Substitutions in a nanobody against a methyltransferase DNA binding domain protein

The target was a methylated-DNA-[protein]-cysteine S-methyltransferase DNA binding domain-containing protein from Gammaproteobacteria.

Target sequence: MTDRTVFYQTLAGIPQGYYTSYGRLADLCGVHVRQVQAWLRTLPRDTELPWFRIINSQRKITEHPGAPRQYQRLAEEGLIPDDRGRFPLDRYWPTSAPAGQNIKETQVRS

Starting nanobody, numbered sequentially along the chain: QVQLQESGGGLVQAGGSLRLSCAASGTIISDHNNGWYRQAPGKEREFVATILNPVLINYADSVKGRFTISRDNAKNTVYLQMNSLKPEDTAVYYCAVIVLKLGSSIRITEYWGQGTQVTVSS

A model of the two together, with the target as the first chain:
Amino acid sequence: MTDRTVFYQTLAGIPQGYYTSYGRLADLCGVHVRQVQAWLRTLPRDTELPWFRIINSQRKITEHPGAPRQYQRLAEEGLIPDDRGRFPLDRYWPTSAPAGQNIKETQVRS
Amino acid sequence: QVQLQESGGGLVQAGGSLRLSCAASGTIISDHNNGWYRQAPGKEREFVATILNPVLINYADSVKGRFTISRDNAKNTVYLQMNSLKPEDTAVYYCAVIVLKLGSSIRITEYWGQGTQVTVSS
Repeated sequence: MTDRTVFYQTLAGIPQGYYTSYGRLADLCGVHVRQVQAWLRTLPRDTELPWFRIINSQRKITEHPGAPRQYQRLAEEGLIPDDRGRFPLDRYWPTSAPAGQNIKETQVRS
Repeated sequence: QVQLQESGGGLVQAGGSLRLSCAASGTIISDHNNGWYRQAPGKEREFVATILNPVLINYADSVKGRFTISRDNAKNTVYLQMNSLKPEDTAVYYCAVIVLKLGSSIRITEYWGQGTQVTVSS
């Protein structure tokens, strides 16, 4: 599986009503955060991938031309930031599980 | 056409165990993201566990250490082993497969099972 395909699948795997950070997404994909940022910028404008579910590690939307739309899309999923712009911690995906979660060998063999 | 069928639900006493199964047809589930979700009466559907390809498993905080998601690729089936069950785990449990279609645009199709009831009595 290519790194870009892993990125697409991981991005599509973020549950509705949840969000993650650029850094967590990079860790999940096994790439540097700059690569995630570049891939997000190059998504087709009509993509169904949930690009709007990616925010910064302080659980805030980073300022960019699409930020108003991003707030709207997150609000449609019930994600409303507090008065300091922070999104709910209990919707930050994946949860703060320890690195190296157990994966059974049969799960990874095709 | 893609079909997902959950099974293995039922009534169980608190502290007990159940194993849910989700048999898939019409797609190869190991090519896609797989997950378990649940919905209790009067509540929104919530995430329980996912398998992201190739090896990433993630759980909701409320089930960590008690639930284990796994997949048998030869049977095209996803499982949820639920141990140390609590009354608050009572819900309809759904499996889902999220399929990406890469063409002139990027499209996502979500396939959902019909659900299986899990009831945990105190």

All structures and effects reported here were computed with a structural model and remain unverified by measurement.

(1) S105G replaced a serine in the binder's CDR3 that only grazed target D46. Predicted affinity fell relative to the starting design, which remained the baseline. The glycine made no steady contact, the binder shifted, and its L52 lost contact with target T10. Glycine may have left the loop too flexible.

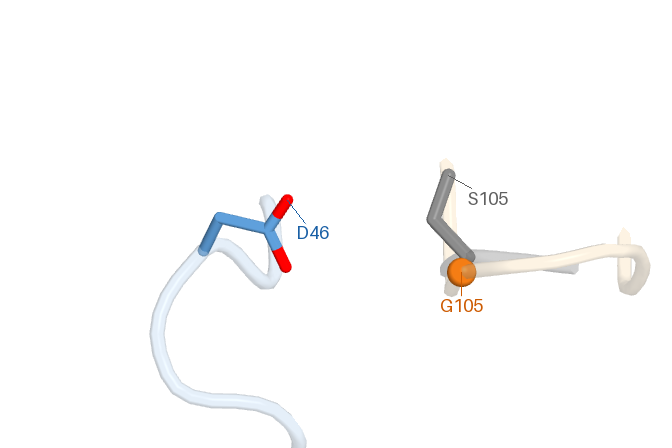
S105G is shown near target D46, with the old side chain gray, the new one orange and target residues blue. These views use one predicted model apiece and draw its polar contacts as dashes; a bond that most other predictions lack is treated as absent in the text.

(2) S105P altered the same serine at the edge of target D46. The change was predicted to be neutral for binding and was not kept. Proline also made no steady contact, and in a shifted pose binder L100 and I106 lost target A12 and P44, respectively. The D46 contact thus seemed dispensable, and proline's rigidity may explain why it fared better than glycine.

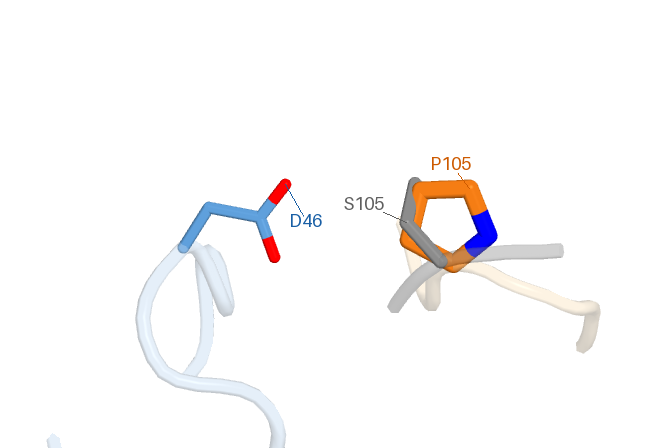
Close-up of S105P with target D46.

(3) I106L changed a CDR3 residue that lay against target Y8, P44 and L49 and formed a main-chain hydrogen bond with E48. The model found the mutant an essentially unchanged partner, and the baseline stood. Leucine kept these contacts and added a backbone hydrogen bond to target T47, while binder L100 traded target A12 for L49. This hydrophobic patch apparently accepted either isomer.

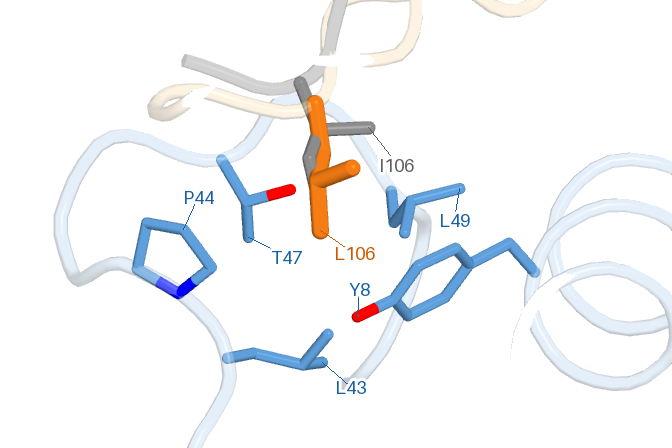
Close-up of I106L with target Y8, L43, P44, T47 and L49.

(4) I98R replaced a CDR3 isoleucine in marginal contact with target A12. The computed verdict on binding was unfavorable, and I98 was retained. Arginine hydrogen-bonded to the A12 backbone but sat close to target R53, and the binder moved, bringing its I51 against target I103. Repulsion between the two arginines probably outweighed the new contacts.

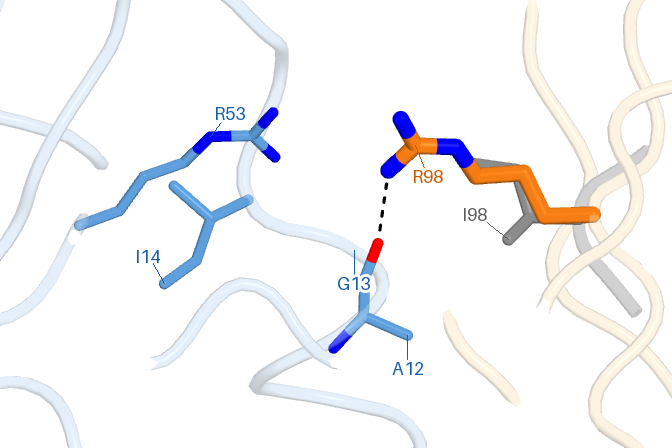
Close-up of I98R with target A12, G13, I14 and R53.

(5) R107W replaced a CDR3 arginine that rested against target E48. Modeling suggested that the binder lost much of its affinity, and the substitution was discarded. No reliable binding pose emerged. A bulky, neutral ring was presumably a poor replacement for a flexible cation beside this acidic loop.

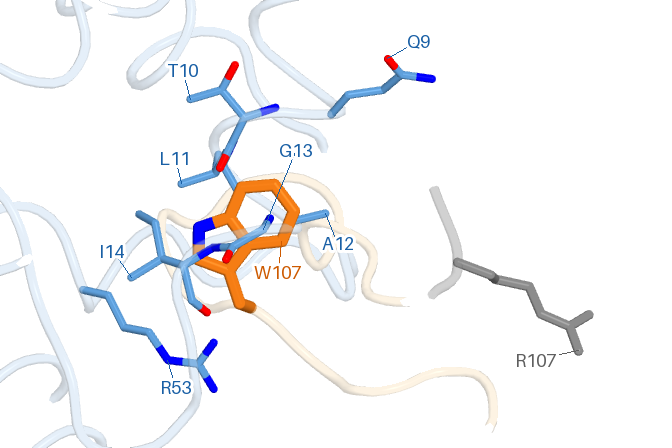
R107W is laid onto the baseline pose, with target Q9 through I14 and R53 drawn.

(6) N58Y changed a CDR2 asparagine that contacted target P94. The mutant was judged inconsequential for predicted binding and was not adopted. Tyrosine covered target L28, W93 and P94, while binder Y37 reached target P15 and binder F47 gained a backbone hydrogen bond to target Y18. However, binder L56 lost target L28, and binder Y59 lost its hydrogen bond to target T95. Gains and losses may have canceled.

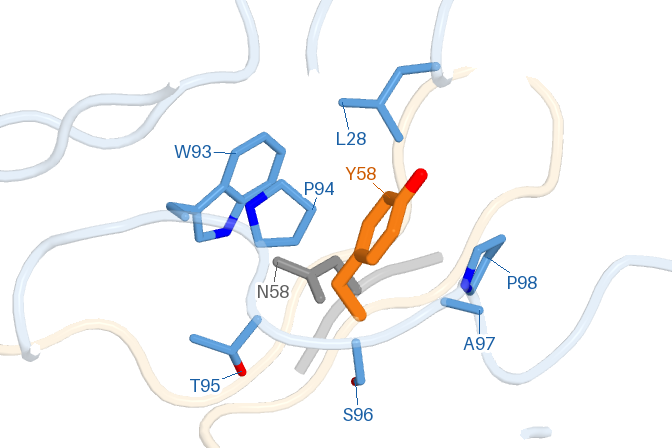
Close-up of N58Y with target L28, W93, P94 and neighboring residues.

(7) Y59F removed the hydroxyl from a CDR2 tyrosine that made a backbone hydrogen bond to target T95. Predicted affinity stayed about the same, as did the baseline. Phenylalanine only brushed target T95 and Q101, suggesting that neither the hydroxyl nor that bond contributed much.

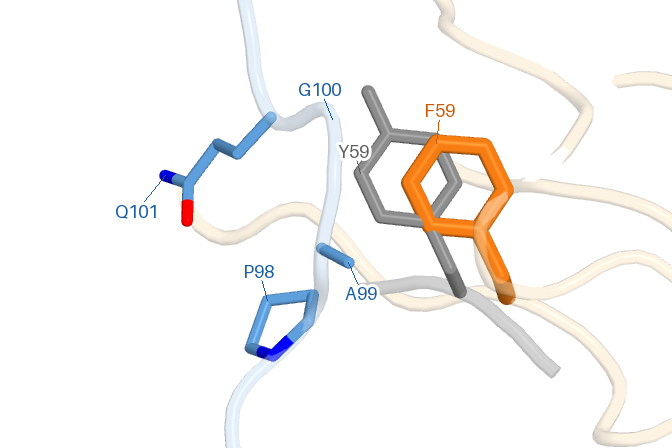
Close-up of Y59F with target P98, A99, G100 and Q101.

(8) S30T altered a CDR1 serine with no steady target contact. The change was neutral for modeled binding and was not carried forward. Threonine likewise made no lasting contact, so its extra methyl group probably had nothing to engage.

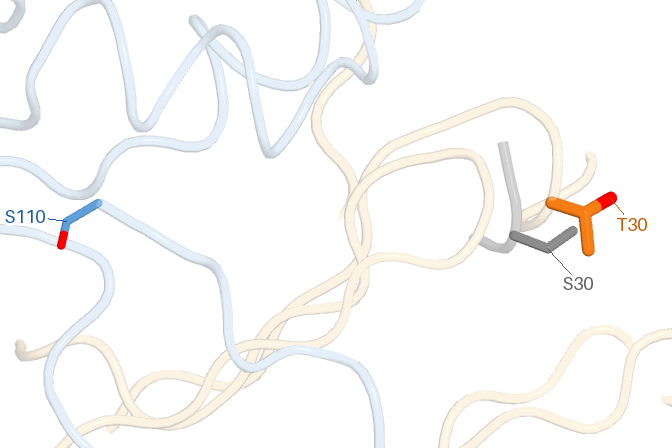
Close-up of S30T with target S110.

(9) N33D changed a CDR1 asparagine that lay against target Q9 and hydrogen-bonded to its backbone. The mutant was predicted to be a much looser partner and was rejected. The model could not place it with confidence. Aspartate lacks the amide hydrogens of asparagine, so it likely replaced a donor to the Q9 carbonyl with a repelling negative charge.

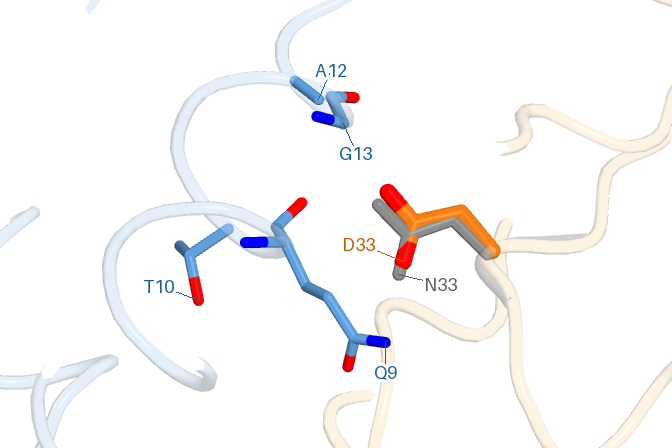
N33D is laid onto the baseline pose beside target Q9, T10, A12 and G13.

(10) L100S replaced a CDR3 leucine seated against target Y8, Q9 and A12. The predicted verdict was strongly unfavorable, and L100 stayed. No dependable pose was found. Serine was probably too small and polar to cover this face of the target helix.

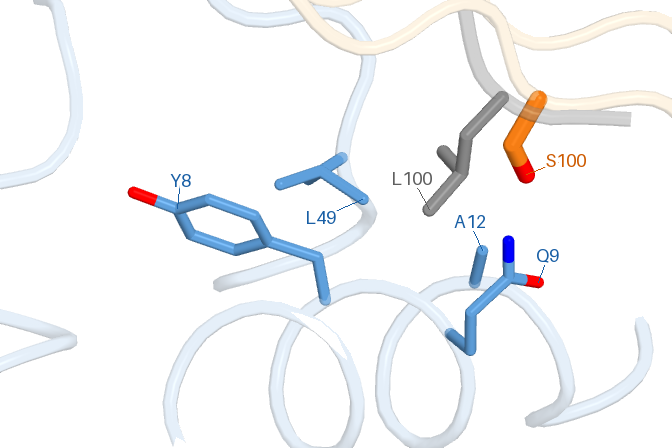
Close-up of L100S with target Y8, Q9, A12 and L49.

(11) D31F replaced a CDR1 aspartate that formed a backbone hydrogen bond to target Q9. Modeling suggested that the binder retained its affinity, and the baseline was unchanged. The pose shifted, but the bond persisted. Because it involved the main chain, the identity of the side chain apparently mattered little.

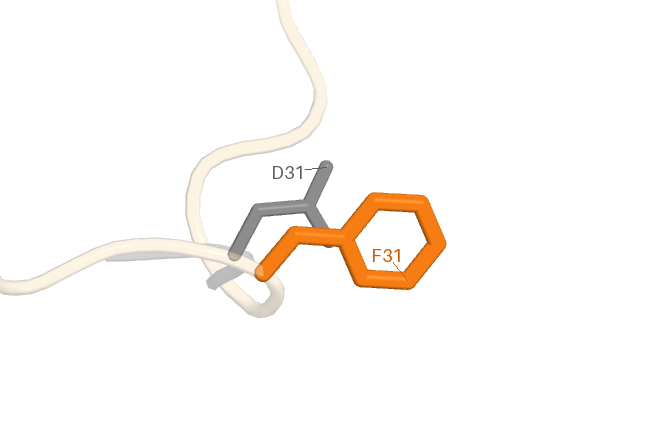
Close-up of D31F, with no target residue near enough to be drawn.

(12) L100R changed the CDR3 leucine that contacted target Y8, Q9 and A12. The mutant was assessed as highly detrimental to predicted binding and was dropped. As with serine, the complex had no convincing pose. Arginine supplied length but also charge, which suggested that the site needed hydrophobic character as well as size.

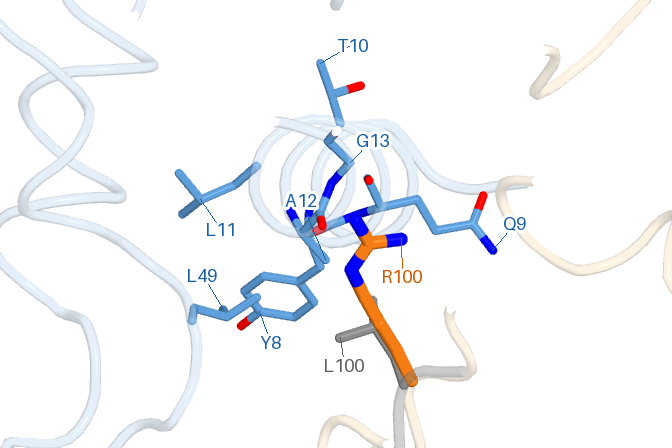
L100R is laid onto the baseline pose beside target Y8 through G13 and L49.

(13) L102I altered a CDR3 leucine that lay against target Y8. Predicted affinity rose, and this mutant became the baseline. Isoleucine contacted the same tyrosine, so the contacts did not explain the gain.

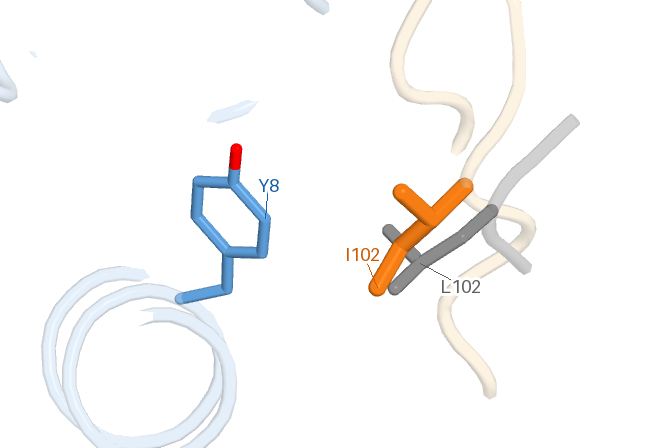
Close-up of L102I with target Y8.

(14) G103D replaced a CDR3 glycine that had no steady target contact. The change was predicted to hurt binding relative to the L102I baseline and was not kept. Aspartate also made no steady contact, leaving no direct explanation. The loop may have needed a backbone conformation that glycine adopts more easily.

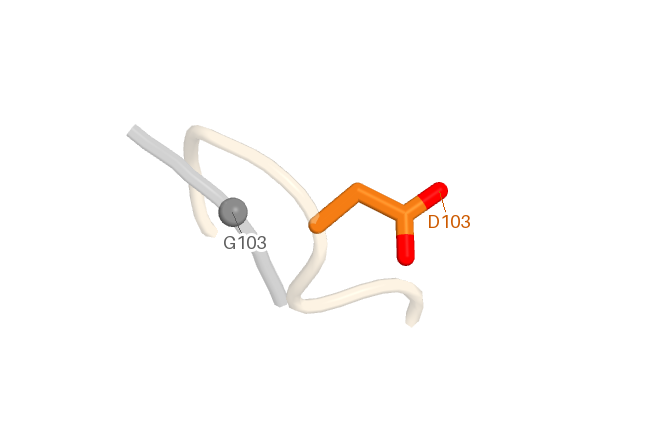
Close-up of G103D, with no target residue near enough to be drawn.

(15) R107H replaced the CDR3 arginine that, in the current baseline, formed a salt bridge with target D46, hydrogen-bonded to its backbone and rested against E48. The model made the mutant a looser partner, and R107 was retained. Histidine merely grazed E48, the D46 interactions disappeared and the binder shifted. Together with R107W, this suggested that the acidic loop favored a long, positively charged side chain.

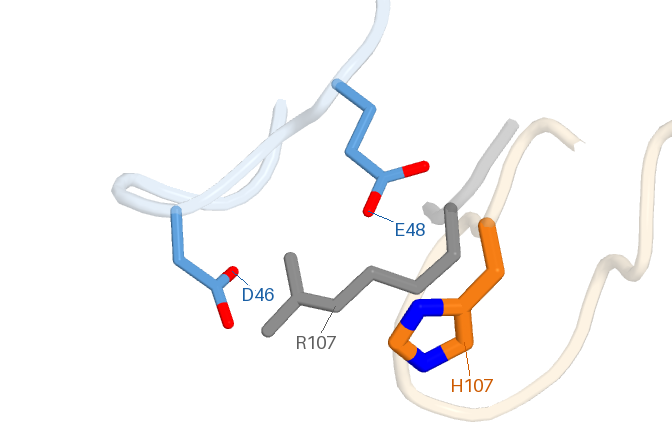
Close-up of R107H with target D46 and E48.

(16) L52F changed a CDR2 leucine that contacted target G13 and W93 in the baseline. The computed verdict was unfavorable, and the leucine stayed. Phenylalanine lay against target M1 and Q9 instead, the pose moved, and binder N53 lost its contact with target Q9. The ring was probably too large for the space that leucine had occupied.

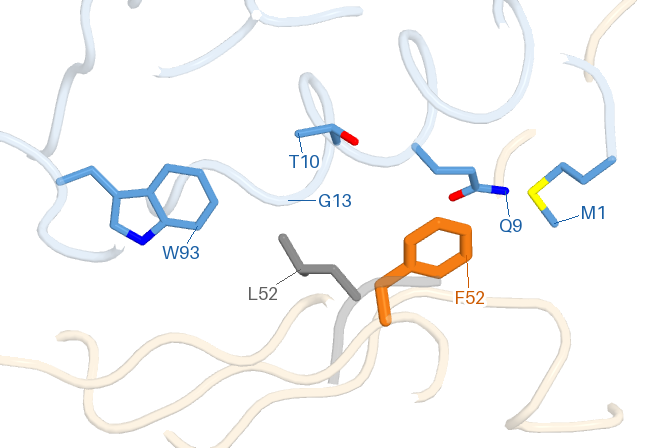
Close-up of L52F with target M1, Q9, T10, G13 and W93.

(17) N58L replaced the CDR2 asparagine, which in the current baseline contacted target W93. Modeling suggested that the binder gained substantial affinity, and L102I/N58L became the baseline. Leucine contacted target L28, W93, P94 and K104. Binder Y37 reached target P15, and binder F47 gained contact with target P94 and a backbone hydrogen bond to target Y18. Binder D31 and K64 lost hydrogen bonds to target Q9 and T95, and binder L52 left target G13. Tyrosine had made many of the same gains without a predicted benefit, albeit before L102I was present. The smaller leucine may have fitted this hydrophobic patch without displacing binder L56 from target L28.

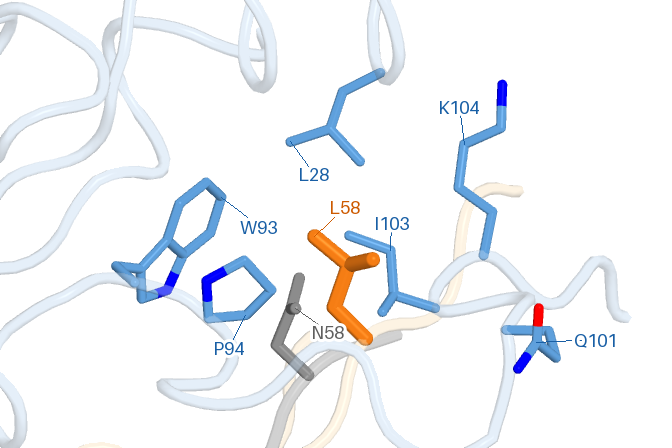
Close-up of N58L with target L28, W93, P94, Q101, I103 and K104.

(18) I102F changed the CDR3 isoleucine that lay against target Y8. The mutant was judged inconsequential for predicted binding, and I102 was kept. Phenylalanine maintained the Y8 contact, and binder S105 gained hydrogen bonds to the backbone of target D46 and T47, without evident benefit. The position appeared to accommodate an aromatic ring as readily as isoleucine.

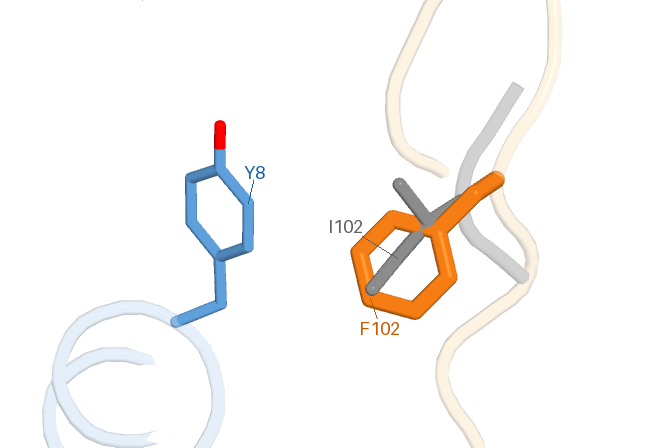
Close-up of I102F with target Y8.

The best design was L102I/N58L, which had a confidently modeled interface and was predicted to bind far better than the starting nanobody.

Final sequence: QVQLQESGGGLVQAGGSLRLSCAASGTIISDHNNGWYRQAPGKEREFVATILNPVLILYADSVKGRFTISRDNAKNTVYLQMNSLKPEDTAVYYCAVIVLKIGSSIRITEYWGQGTQVTVSS

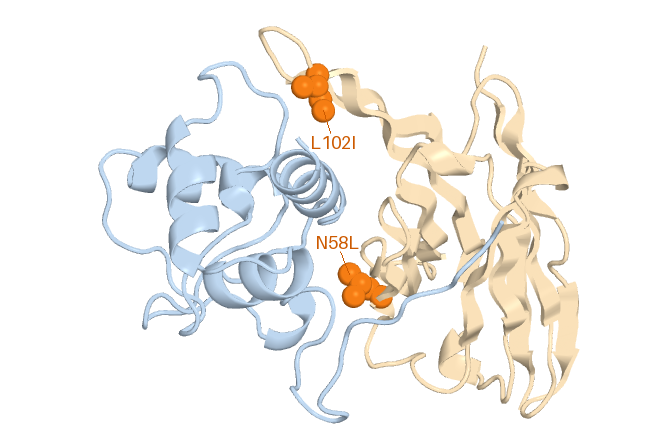
The final complex is shown with the target pale blue, the binder pale orange and the side chains that differ from the start as orange spheres.

Overall, the predictions favored hydrophobic coverage of two target surfaces. On the first, formed by target Y8, Q9, A12, P44 and L49, they favored leucine at binder position 100, isoleucine or phenylalanine at 102, and isoleucine or leucine at 106. On the second, formed by target L28, W93 and P94, they favored leucine at binder position 58, which gave the largest predicted gain. Binder F47, L56 and I108 also lined these surfaces, and binder residues 55 to 59 met the target's C-terminal tail in the final model, but F47, L56 and I108 were never varied.

Two polar side chains also appeared to carry the interface: binder N33, as a neutral hydrogen-bond donor to the backbone of target Q9, and binder R107, as a long cation beside target D46 and E48. Binder positions 30, 31 and 59 tolerated the substitutions tried. The predictions argued against a polar or charged residue at binder position 100, an acid at 33 or 103, an aromatic ring at 52 or 107, glycine at 105, and a positive charge at 98, next to target R53.